Side-chain changes in a minibinder against a bacterial HEPN domain protein

This site asks a binder to cover a helical surface crowded with aspartates and glutamates, with arginines and a patch of isoleucine and tyrosine close by. Charged groups give up favorable contact with water when they are covered, so they generally need partners, and a side chain that attracts one may repel its neighbor.

The target is a bacterial HEPN domain-containing protein, possibly just one domain of it: MNKQGITKLTRYWLETAKHDYDTMLSLFKTKRYSDALFYGHMVLEKTFKGLIVHSTREQAPYIHDLVRLQEIAGLKLSEEEIDLLDEINDFNIRARYPEYKLRFYKLCTKTYAKSYMDKIIRLYAELCRTLK

The starting binder is a helical minibinder of 75 residues: MVRFFIRAIRRHWRGAVERHGPGPTFADLTPEEQAELRELRARLTPEEVEQVRRKIAAQDPDKAAFFDLVVAAIQ

The predicted pose of the binder on its target:
Amino acid sequence: MNKQGITKLTRYWLETAKHDYDTMLSLFKTKRYSDALFYGHMVLEKTFKGLIVHSTREQAPYIHDLVRLQEIAGLKLSEEEIDLLDEINDFNIRARYPEYKLRFYKLCTKTYAKSYMDKIIRLYAELCRTLK
Amino acid sequence: MVRFFIRAIRRHWRGAVERHGPGPTFADLTPEEQAELRELRARLTPEEVEQVRRKIAAQDPDKAAFFDLVVAAIQ
């Protein structure tokens, strides 16, 4: 992929991540906590994919695993941050399967969701700074 | 070792759910996934296995159920 194609694809991933980030904040504000956390996964996935395109000059892999994506991006996240990504990986599955969805909705009180929201917001900001 | 076992349990639970749907069992894991879990289990004491269970159960009863099936199958 040439330099212009890499720049455009990187911007695509980061712009769609920003769109999902704004959606995540809106969902939390309207008390849709489980949906907000589902979008938190998508925000980080797309941000990592932008970082991967930027650093490797290749298309991002078609995977949803945040831990694997940060490895491919070559990031040096703390063990606590890696544990966070592993936990966020679950939000993607729990929101999609009926057997888990109701329990996940009930689990996601404001307090539960806020704790993850704060960490996702902080990590998202840190990842965006890496590109600047 | 405890951190690595927790991560493996969570990762393989997700993979099995993606392939086979909710409520996965040990048999739903690939041979490679089963081998990894056997290796990781062998490196833990019974006390460490209980620590892993407590940490998983604090987060997620569905994964605690999966964990119990894994430990039972490996014995």
């Amino acid at each position: 992929m040439n330099k212009q194609g890499i720049t455009k694809l990187t911007r695509y991933w980061l712009e769609t991540a920003k769109h999902d980030y704004d959606t995540m904040l809106s969902l939390f504000k309207t008390k849709r906590y489980s949906d907000a956390l589902f979008y938190g996964h998508m925000v980080l996935e797309k941000t990592f994919k932008g970082l991967i395109v930027h650093s490797t000059r290749e298309q991002a892999p078609y995977i949803h695993d945040l831990v694997r994506l940060q490895e491919i991006a070559g990031l040096k996240l703390s063990e606590e941050e890696i544990d966070l990504l592993d936990e966020i990986n679950d939000f993607n599955i729990r929101a999609r399967y009926p057997e888990y969805k109701l329990r996940f909705y009930k689990l996601c009180t404001k307090t539960y969701a806020k704790s993850y929201m704060d960490k996702i917001i902080r990590l998202y900001a840190e990842l965006c700074r890496t590109l600047k | 070792m405890v951190r690595f076992f927790i991560r493996a349990i969570r990762r393989h639970w997700r993979g099995a759910v993606e392939r086979h749907g909710p409520g996965p069992t040990f048999a739903d894991l690939t041979p490679e996934e089963q081998a990894e879990l056997r290796e990781l289990r062998a490196r833990l004491t019974p006390e460490e296995v209980e620590q892993v269970r407590r940490k998983i159960a604090a987060q997620d009863p569905d994964k605690a159920a999966f964990f119990d099936l894994v430990v039972a199958a490996i014995q």

All the structures and effects on binding described here are computed predictions, with no laboratory measurement behind them. Each design makes one change to the running best, initially the starting binder, and is compared with it.

Changing binder Lys63 to Asn is predicted to improve binding. In helix 4, the lysine forms a salt bridge with target Asp90 but also puts its positive charge near target Arg94. Asparagine hydrogen bonds to Asp90 without carrying a charge, so relief of that repulsion is a likely explanation. Binder Arg3 and Trp13 also gain packing against target Asp83 and Asp90, respectively. Asn63 is carried forward.

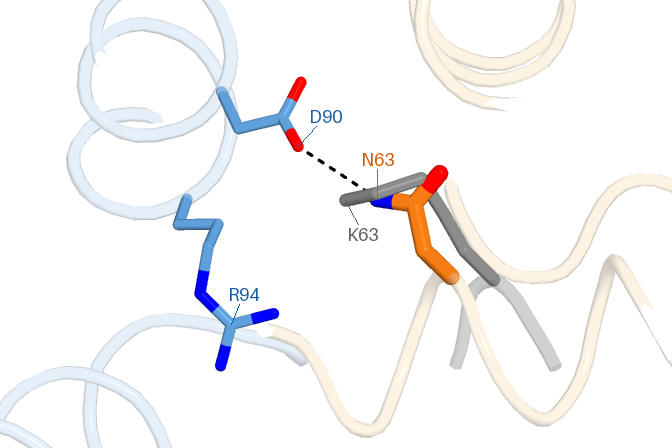
Binder Lys63 to Asn beside target Asp90 and Arg94, with the old side chain gray, the new one orange and target residues blue. Here and below, any dashes link polar atoms that lie close in one sampled model; some don't hold up in repeat predictions, and the text doesn't count them.

Binder Arg41 to His is expected to leave binding about the same. This position is in helix 2, and neither side chain keeps up a contact with the target, so the interface has little to lose or gain. Arg41 stays.

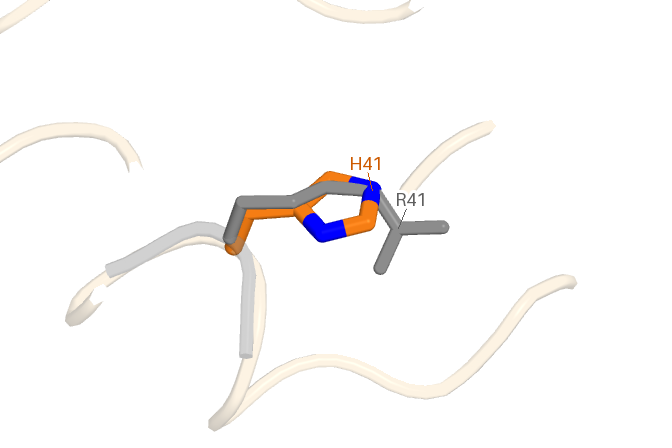
Binder Arg41 to His, with no target residue near enough to draw.

Binder Arg14 to His is predicted to impair binding severely. From helix 1, the arginine forms salt bridges with target Asp86 and Asp90 and hydrogen bonds to the Asp86 backbone. Histidine, shorter and mostly neutral, retains only the packing against target Asn89 and Ile93. Binder Arg11 picks up a salt bridge to Asp86 while binder Arg10 loses its own, an exchange that apparently cannot compensate. The running best keeps Arg14.

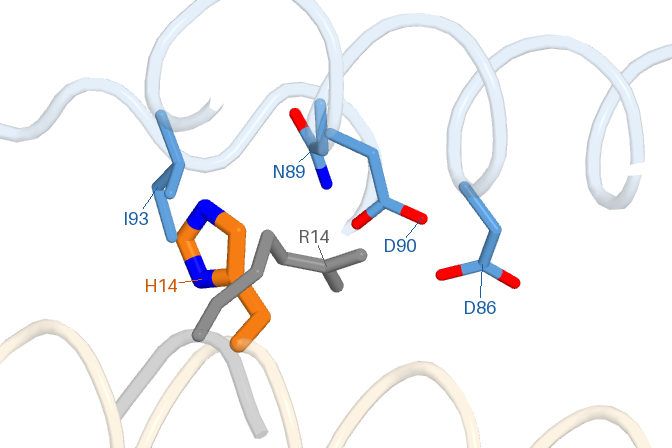
Binder Arg14 to His, with target Asp86, Asn89, Asp90 and Ile93.

With binder Val17 to Ile, predicted binding hardly moves. Both side chains sit in helix 1 against target Ile93, Tyr97 and Tyr100, so this patch seems to accept an extra carbon without rewarding it. Elsewhere, a backbone hydrogen bond from binder Gln59 to target Tyr112 is lost. Valine is retained.

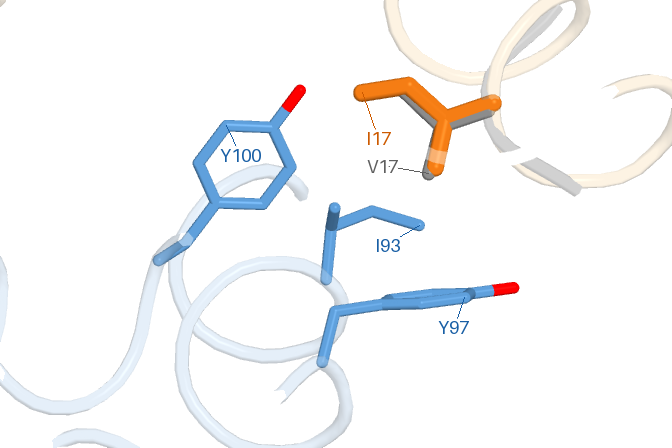
Binder Val17 to Ile, with target Ile93, Tyr97 and Tyr100.

Changing binder Val2 to Lys is expected to help. Neither residue, at the start of helix 1, has a lasting contact with the target, so the contacts do not explain the result. Extra positive charge might attract the acidic surface from a distance, but that is conjecture. This design becomes the running best.

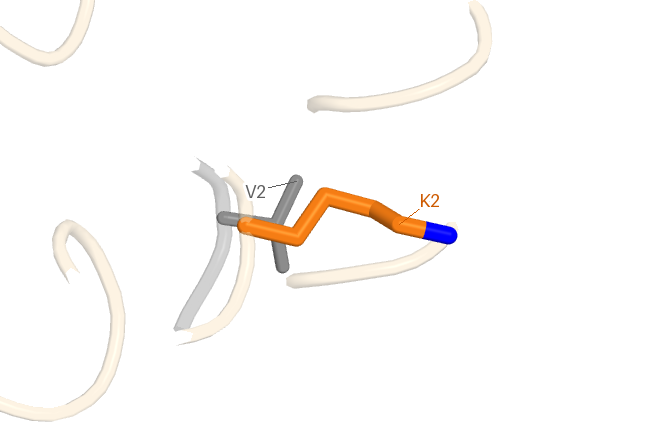
Binder Val2 to Lys, with no target residue within drawing range.

Binder Arg7 to Thr is expected to hurt a great deal. The helix 1 arginine pairs with target Glu79 and Asp83, hydrogen bonds to the Glu79 backbone and lies against Ile82. Threonine only grazes target Asp86, and probably lacks both the reach and the charge this position needs. The change is dropped.

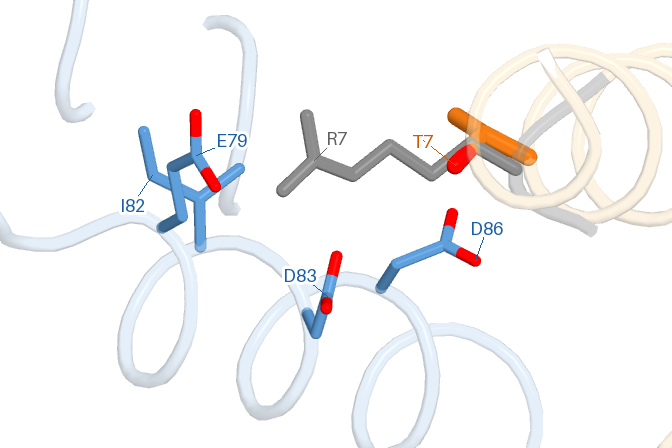
Binder Arg7 to Thr, with target Glu79, Ile82, Asp83 and Asp86.

The change of binder Pro24 to His is predicted to impair binding. Either loop residue makes only glancing contact with target Tyr100, but with histidine the neighboring binder Gly23 loses its backbone hydrogen bond to that tyrosine. Binder Gln59 also stops packing against target Glu87. Proline restricts the backbone and may hold the loop in a useful shape. It stays in place.

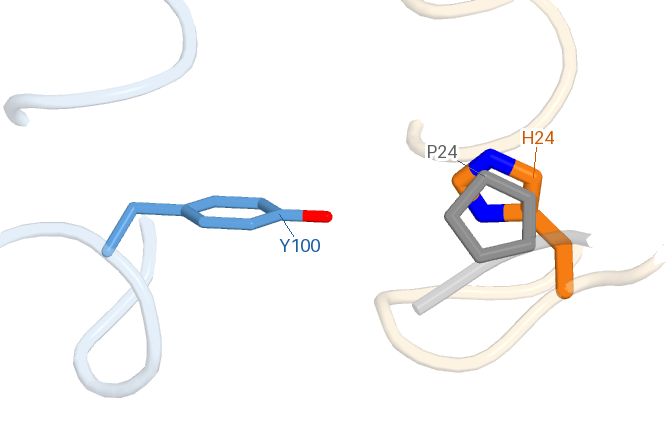
Binder Pro24 to His, with target Tyr100.

Binder Asp60 to Asn is predicted to improve binding. In the loop between helices 3 and 4, the aspartate forms a salt bridge with target Arg94 but sits close to the negative charge of target Asp90. Asparagine is nearly the same size and hydrogen bonds to both. Around it, binder Arg10 trades a salt bridge with target Asp90 for one with Glu87, binder Gln59 shifts its hydrogen bond to the Glu87 backbone and uses its own backbone to engage Arg94, and binder Asp62 loses its bridge to Arg94. Removing the repulsion seems to outweigh the lost charge pairs. Asn60 joins the running best.

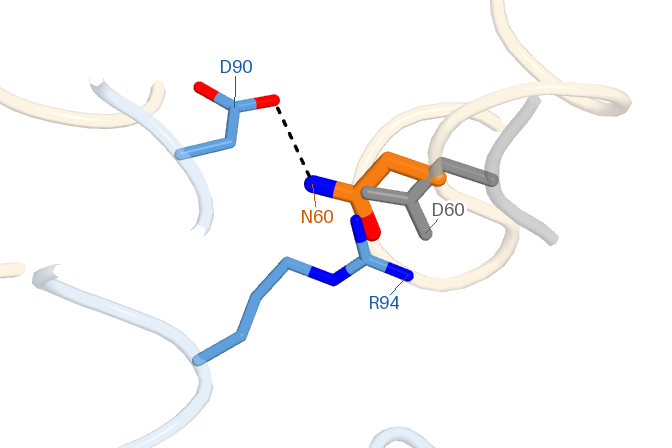
Binder Asp60 to Asn, with target Asp90 and Arg94.

Changing binder Arg3 to Lys is expected to hurt. Early in helix 1, arginine bridges to target Glu80 and Asp83, whereas lysine pairs only with Glu79. Binder Arg7 also loses its packing against target Ile82. Since the charge is unchanged, the likely difference is arginine's broad guanidinium group, which can span neighboring carboxylates. Arg3 remains.

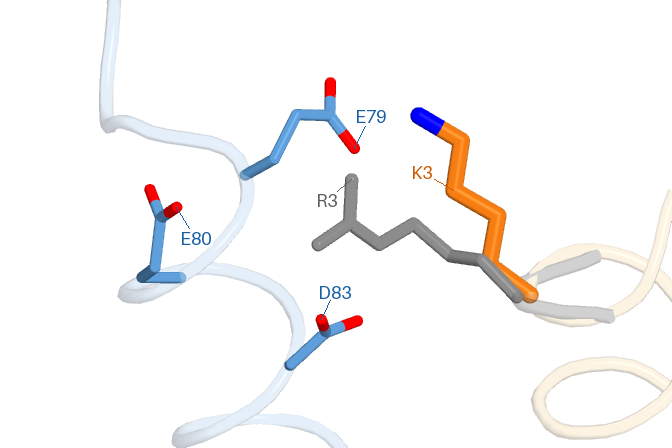
Binder Arg3 to Lys, with target Glu79, Glu80 and Asp83.

For binder Arg10 to His, the prediction is impaired binding. The helix 1 arginine forms salt bridges with target Asp86 and Glu87. Histidine rests against Asp86 and Asp90 and hydrogen bonds to the latter, which is probably a poor substitute for charge pairing on so acidic a surface. The running best is unchanged.

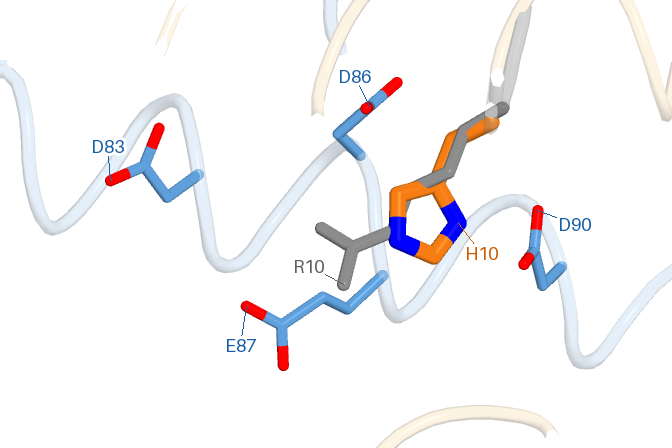
Binder Arg10 to His, with target Asp83, Asp86, Glu87 and Asp90.

Binder Ile6 to Ala is expected to help. Both residues merely brush target Asp86 from helix 1, so their own contacts offer no explanation. Elsewhere, binder Arg7 gains packing against Asp86 and binder Gln59 gains a hydrogen bond to target Asp90, while binder Arg3 loses packing against target Asp83. A smaller side chain may let its neighbors settle differently. Ala6 is carried forward.

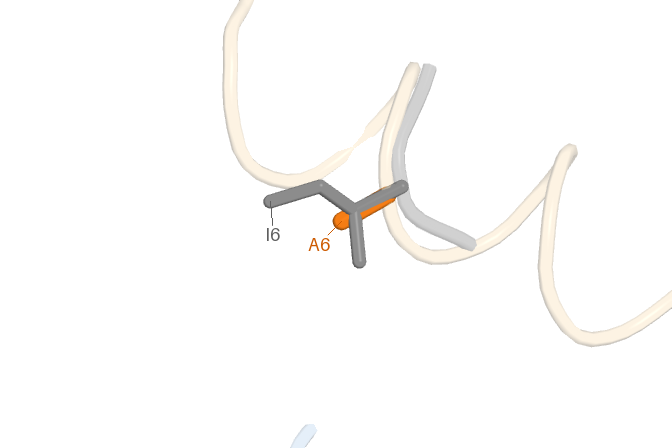
Binder Ile6 to Ala, with no target residue close enough to show.

Changing binder Gln59 to Tyr is predicted to impair binding sharply. In helix 3, glutamine hydrogen bonds to the backbone of target Glu87 and to Asp90, while its own backbone engages target Arg94 and Tyr112. Tyrosine preserves these apart from the bond to the Glu87 backbone, and binder Arg10 loses its salt bridge to Glu87 as well. The bulky ring may disturb the polar contacts around that glutamate. Gln59 stays.

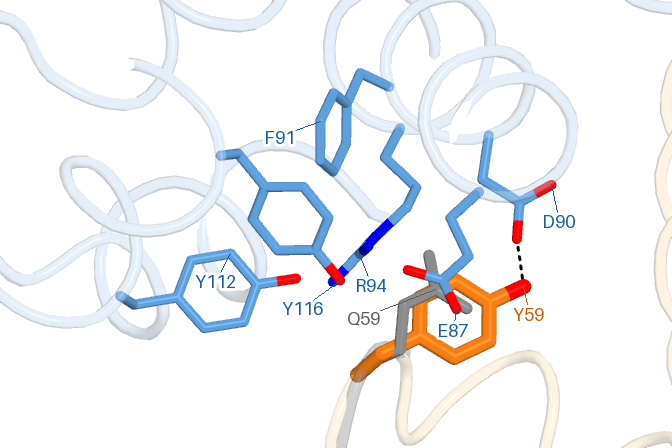
Binder Gln59 to Tyr, with target Glu87, Asp90, Phe91, Arg94, Tyr112 and Tyr116.

Binder Asn60 to Asp, which restores the starting loop residue, is expected to hurt. Salt bridges to target Arg94 return from this position and from binder Asp62, but so does the like charge beside target Asp90. Binder Gln59 also loses its hydrogen bonds to target Glu87, Asp90 and Arg94. This supports the inference that a neutral amide suits the spot, and Asn60 is kept.

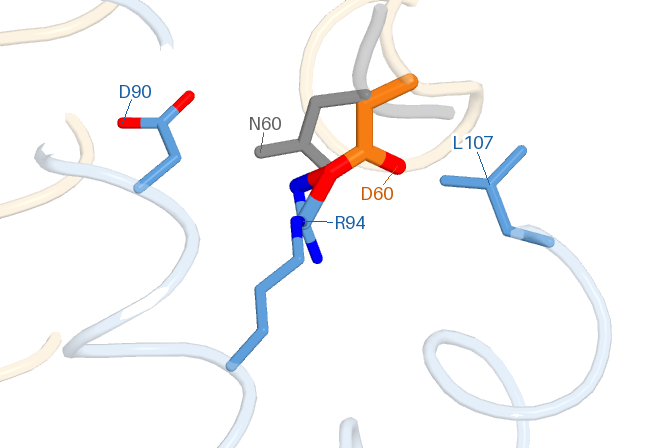
Binder Asn60 to Asp, with target Asp90, Arg94 and Leu107.

Binder Gln59 to His is predicted to make little difference. Histidine reproduces glutamine's hydrogen bonds, including the one to the target Glu87 backbone, which may be why it is tolerated. It also touches target Phe91 and hydrogen bonds to Tyr116, with no evident benefit. The running best keeps glutamine.

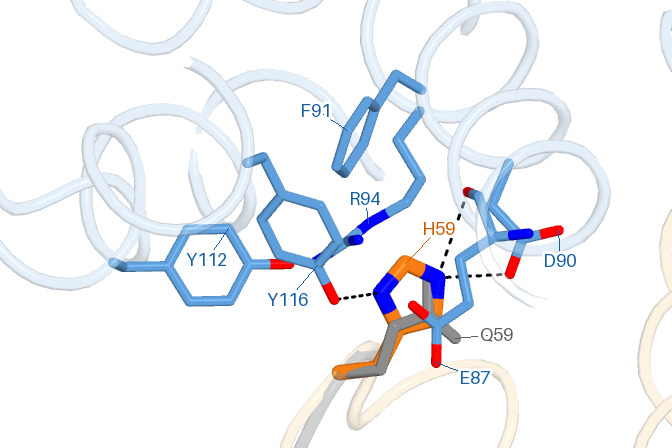
Binder Gln59 to His, with target Glu87, Asp90, Phe91, Arg94, Tyr112 and Tyr116.

Changing binder Gln59 to Phe is expected to hurt. The ring lies against target Glu87, Asp90, Phe91 and Tyr116 but cannot make glutamine's side-chain hydrogen bonds. Binder Arg10 loses its bridge to Glu87, and binder Asn60 its hydrogen bond to target Arg94. Phenylalanine and tyrosine both give up polar contacts to Glu87 that histidine preserves, suggesting a shared cause, though the contacts do not show why tyrosine fares worse. The change is set aside.

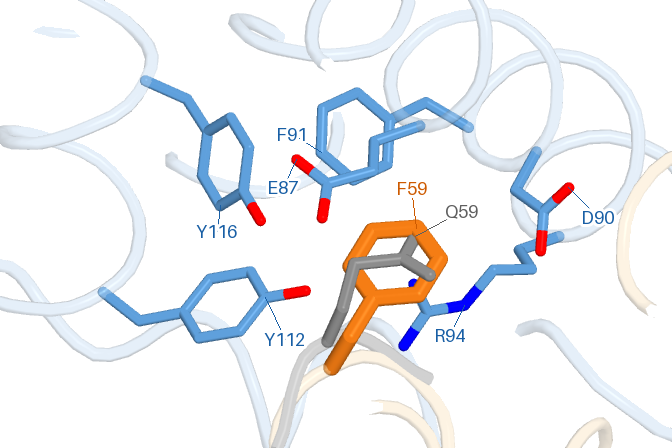
Binder Gln59 to Phe, with target Glu87, Asp90, Phe91, Arg94, Tyr112 and Tyr116.

With binder Glu18 to Lys, binding is expected to stay about level. The helix 1 glutamate has a salt bridge to target Arg96 and a hydrogen bond to Tyr97, while lysine keeps only the packing against target Ile93. Those polar contacts may be worth little, or added positive charge may offset their loss. Glu18 remains.

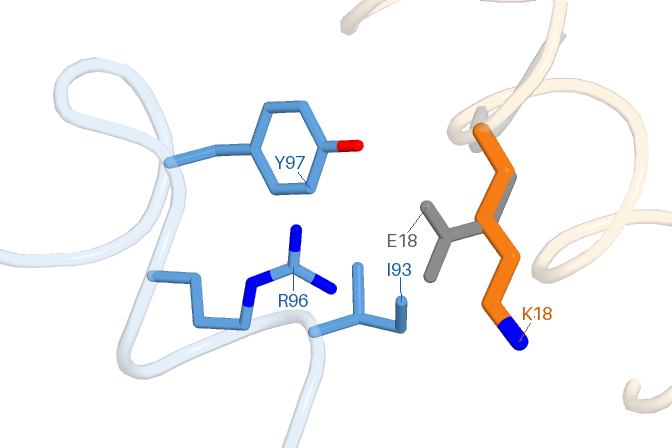
Binder Glu18 to Lys, with target Ile93, Arg96 and Tyr97.

Binder Arg14 to Ser is predicted to impair binding greatly. Serine scarcely reaches target Ile93, and the salt bridges to target Asp86 and Asp90 disappear. As with histidine here, binder Arg11 takes over from Arg10 in pairing with Asp86. Both replacements point to a need for a long, positive side chain, and Arg14 is retained.

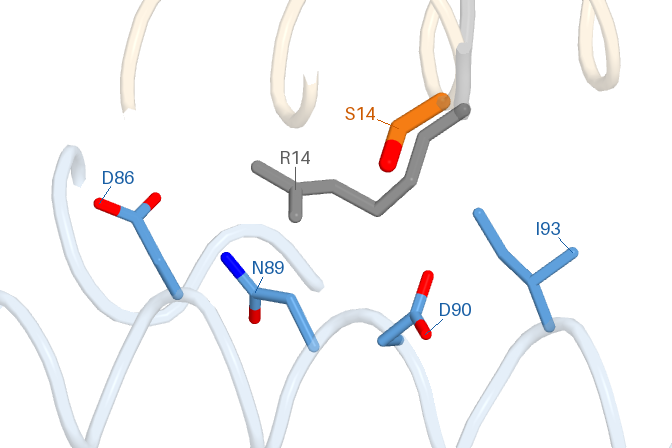
Binder Arg14 to Ser, with target Asp86, Asn89, Asp90 and Ile93.

Changing binder Asn60 to Tyr is expected to hurt badly. The ring spreads over target Asp90, Phe91, Arg94, Phe104 and Leu107, but the hydrogen bonds to Asp90 and Arg94 vanish, both here and from binder Gln59. Binder Asn63 gains a bond to Arg94, yet this and the wider packing apparently cannot replace that network. Asn60 stays.

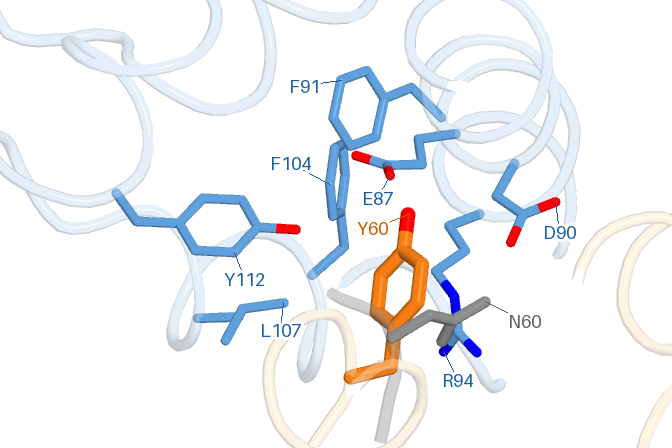
Binder Asn60 to Tyr, with target residues including Asp90, Phe91, Arg94, Phe104 and Leu107.

The best design of the series combines Val2 to Lys, Ile6 to Ala, Asp60 to Asn and Lys63 to Asn. It is predicted to bind far better than the start, and its interface is modelled with confidence.

Its sequence is: MKRFFARAIRRHWRGAVERHGPGPTFADLTPEEQAELRELRARLTPEEVEQVRRKIAAQNPDNAAFFDLVVAAIQ

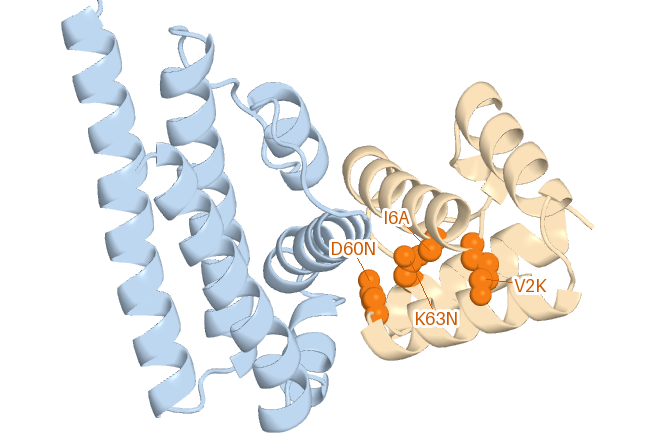
The whole final complex, with the target pale blue, the binder pale orange and side chains that differ from the start as orange spheres.

Against this target, the predictions favor a stripe of arginines at binder positions 3, 7, 10 and 14, facing the target's acids from Glu79 to Asp90. The replacements tried at Arg7 and Arg14 cost the most along this stripe, and at position 3 even lysine falls short. Further along, binder Trp13, Val17 and Pro22 cover the patch formed by target Ile93, Tyr97 and Tyr100, though of these only position 17 is varied, and it also accepts isoleucine. Proline is preferred to histidine at binder position 24, perhaps because it positions the Gly23 backbone.

Where target Asp90 and Arg94 lie together, the predictions favor compact, neutral polar side chains on the binder: asparagine at 60 and 63, and glutamine or histidine at 59. They also favor binder Lys2 and Ala6, for less clear reasons. They argue against shortening the interface arginines, against gaining a salt bridge by placing a charge beside a like one, and against trading the hydrogen bonds at positions 59 and 60 for large aromatic rings, even when those rings touch more of the target.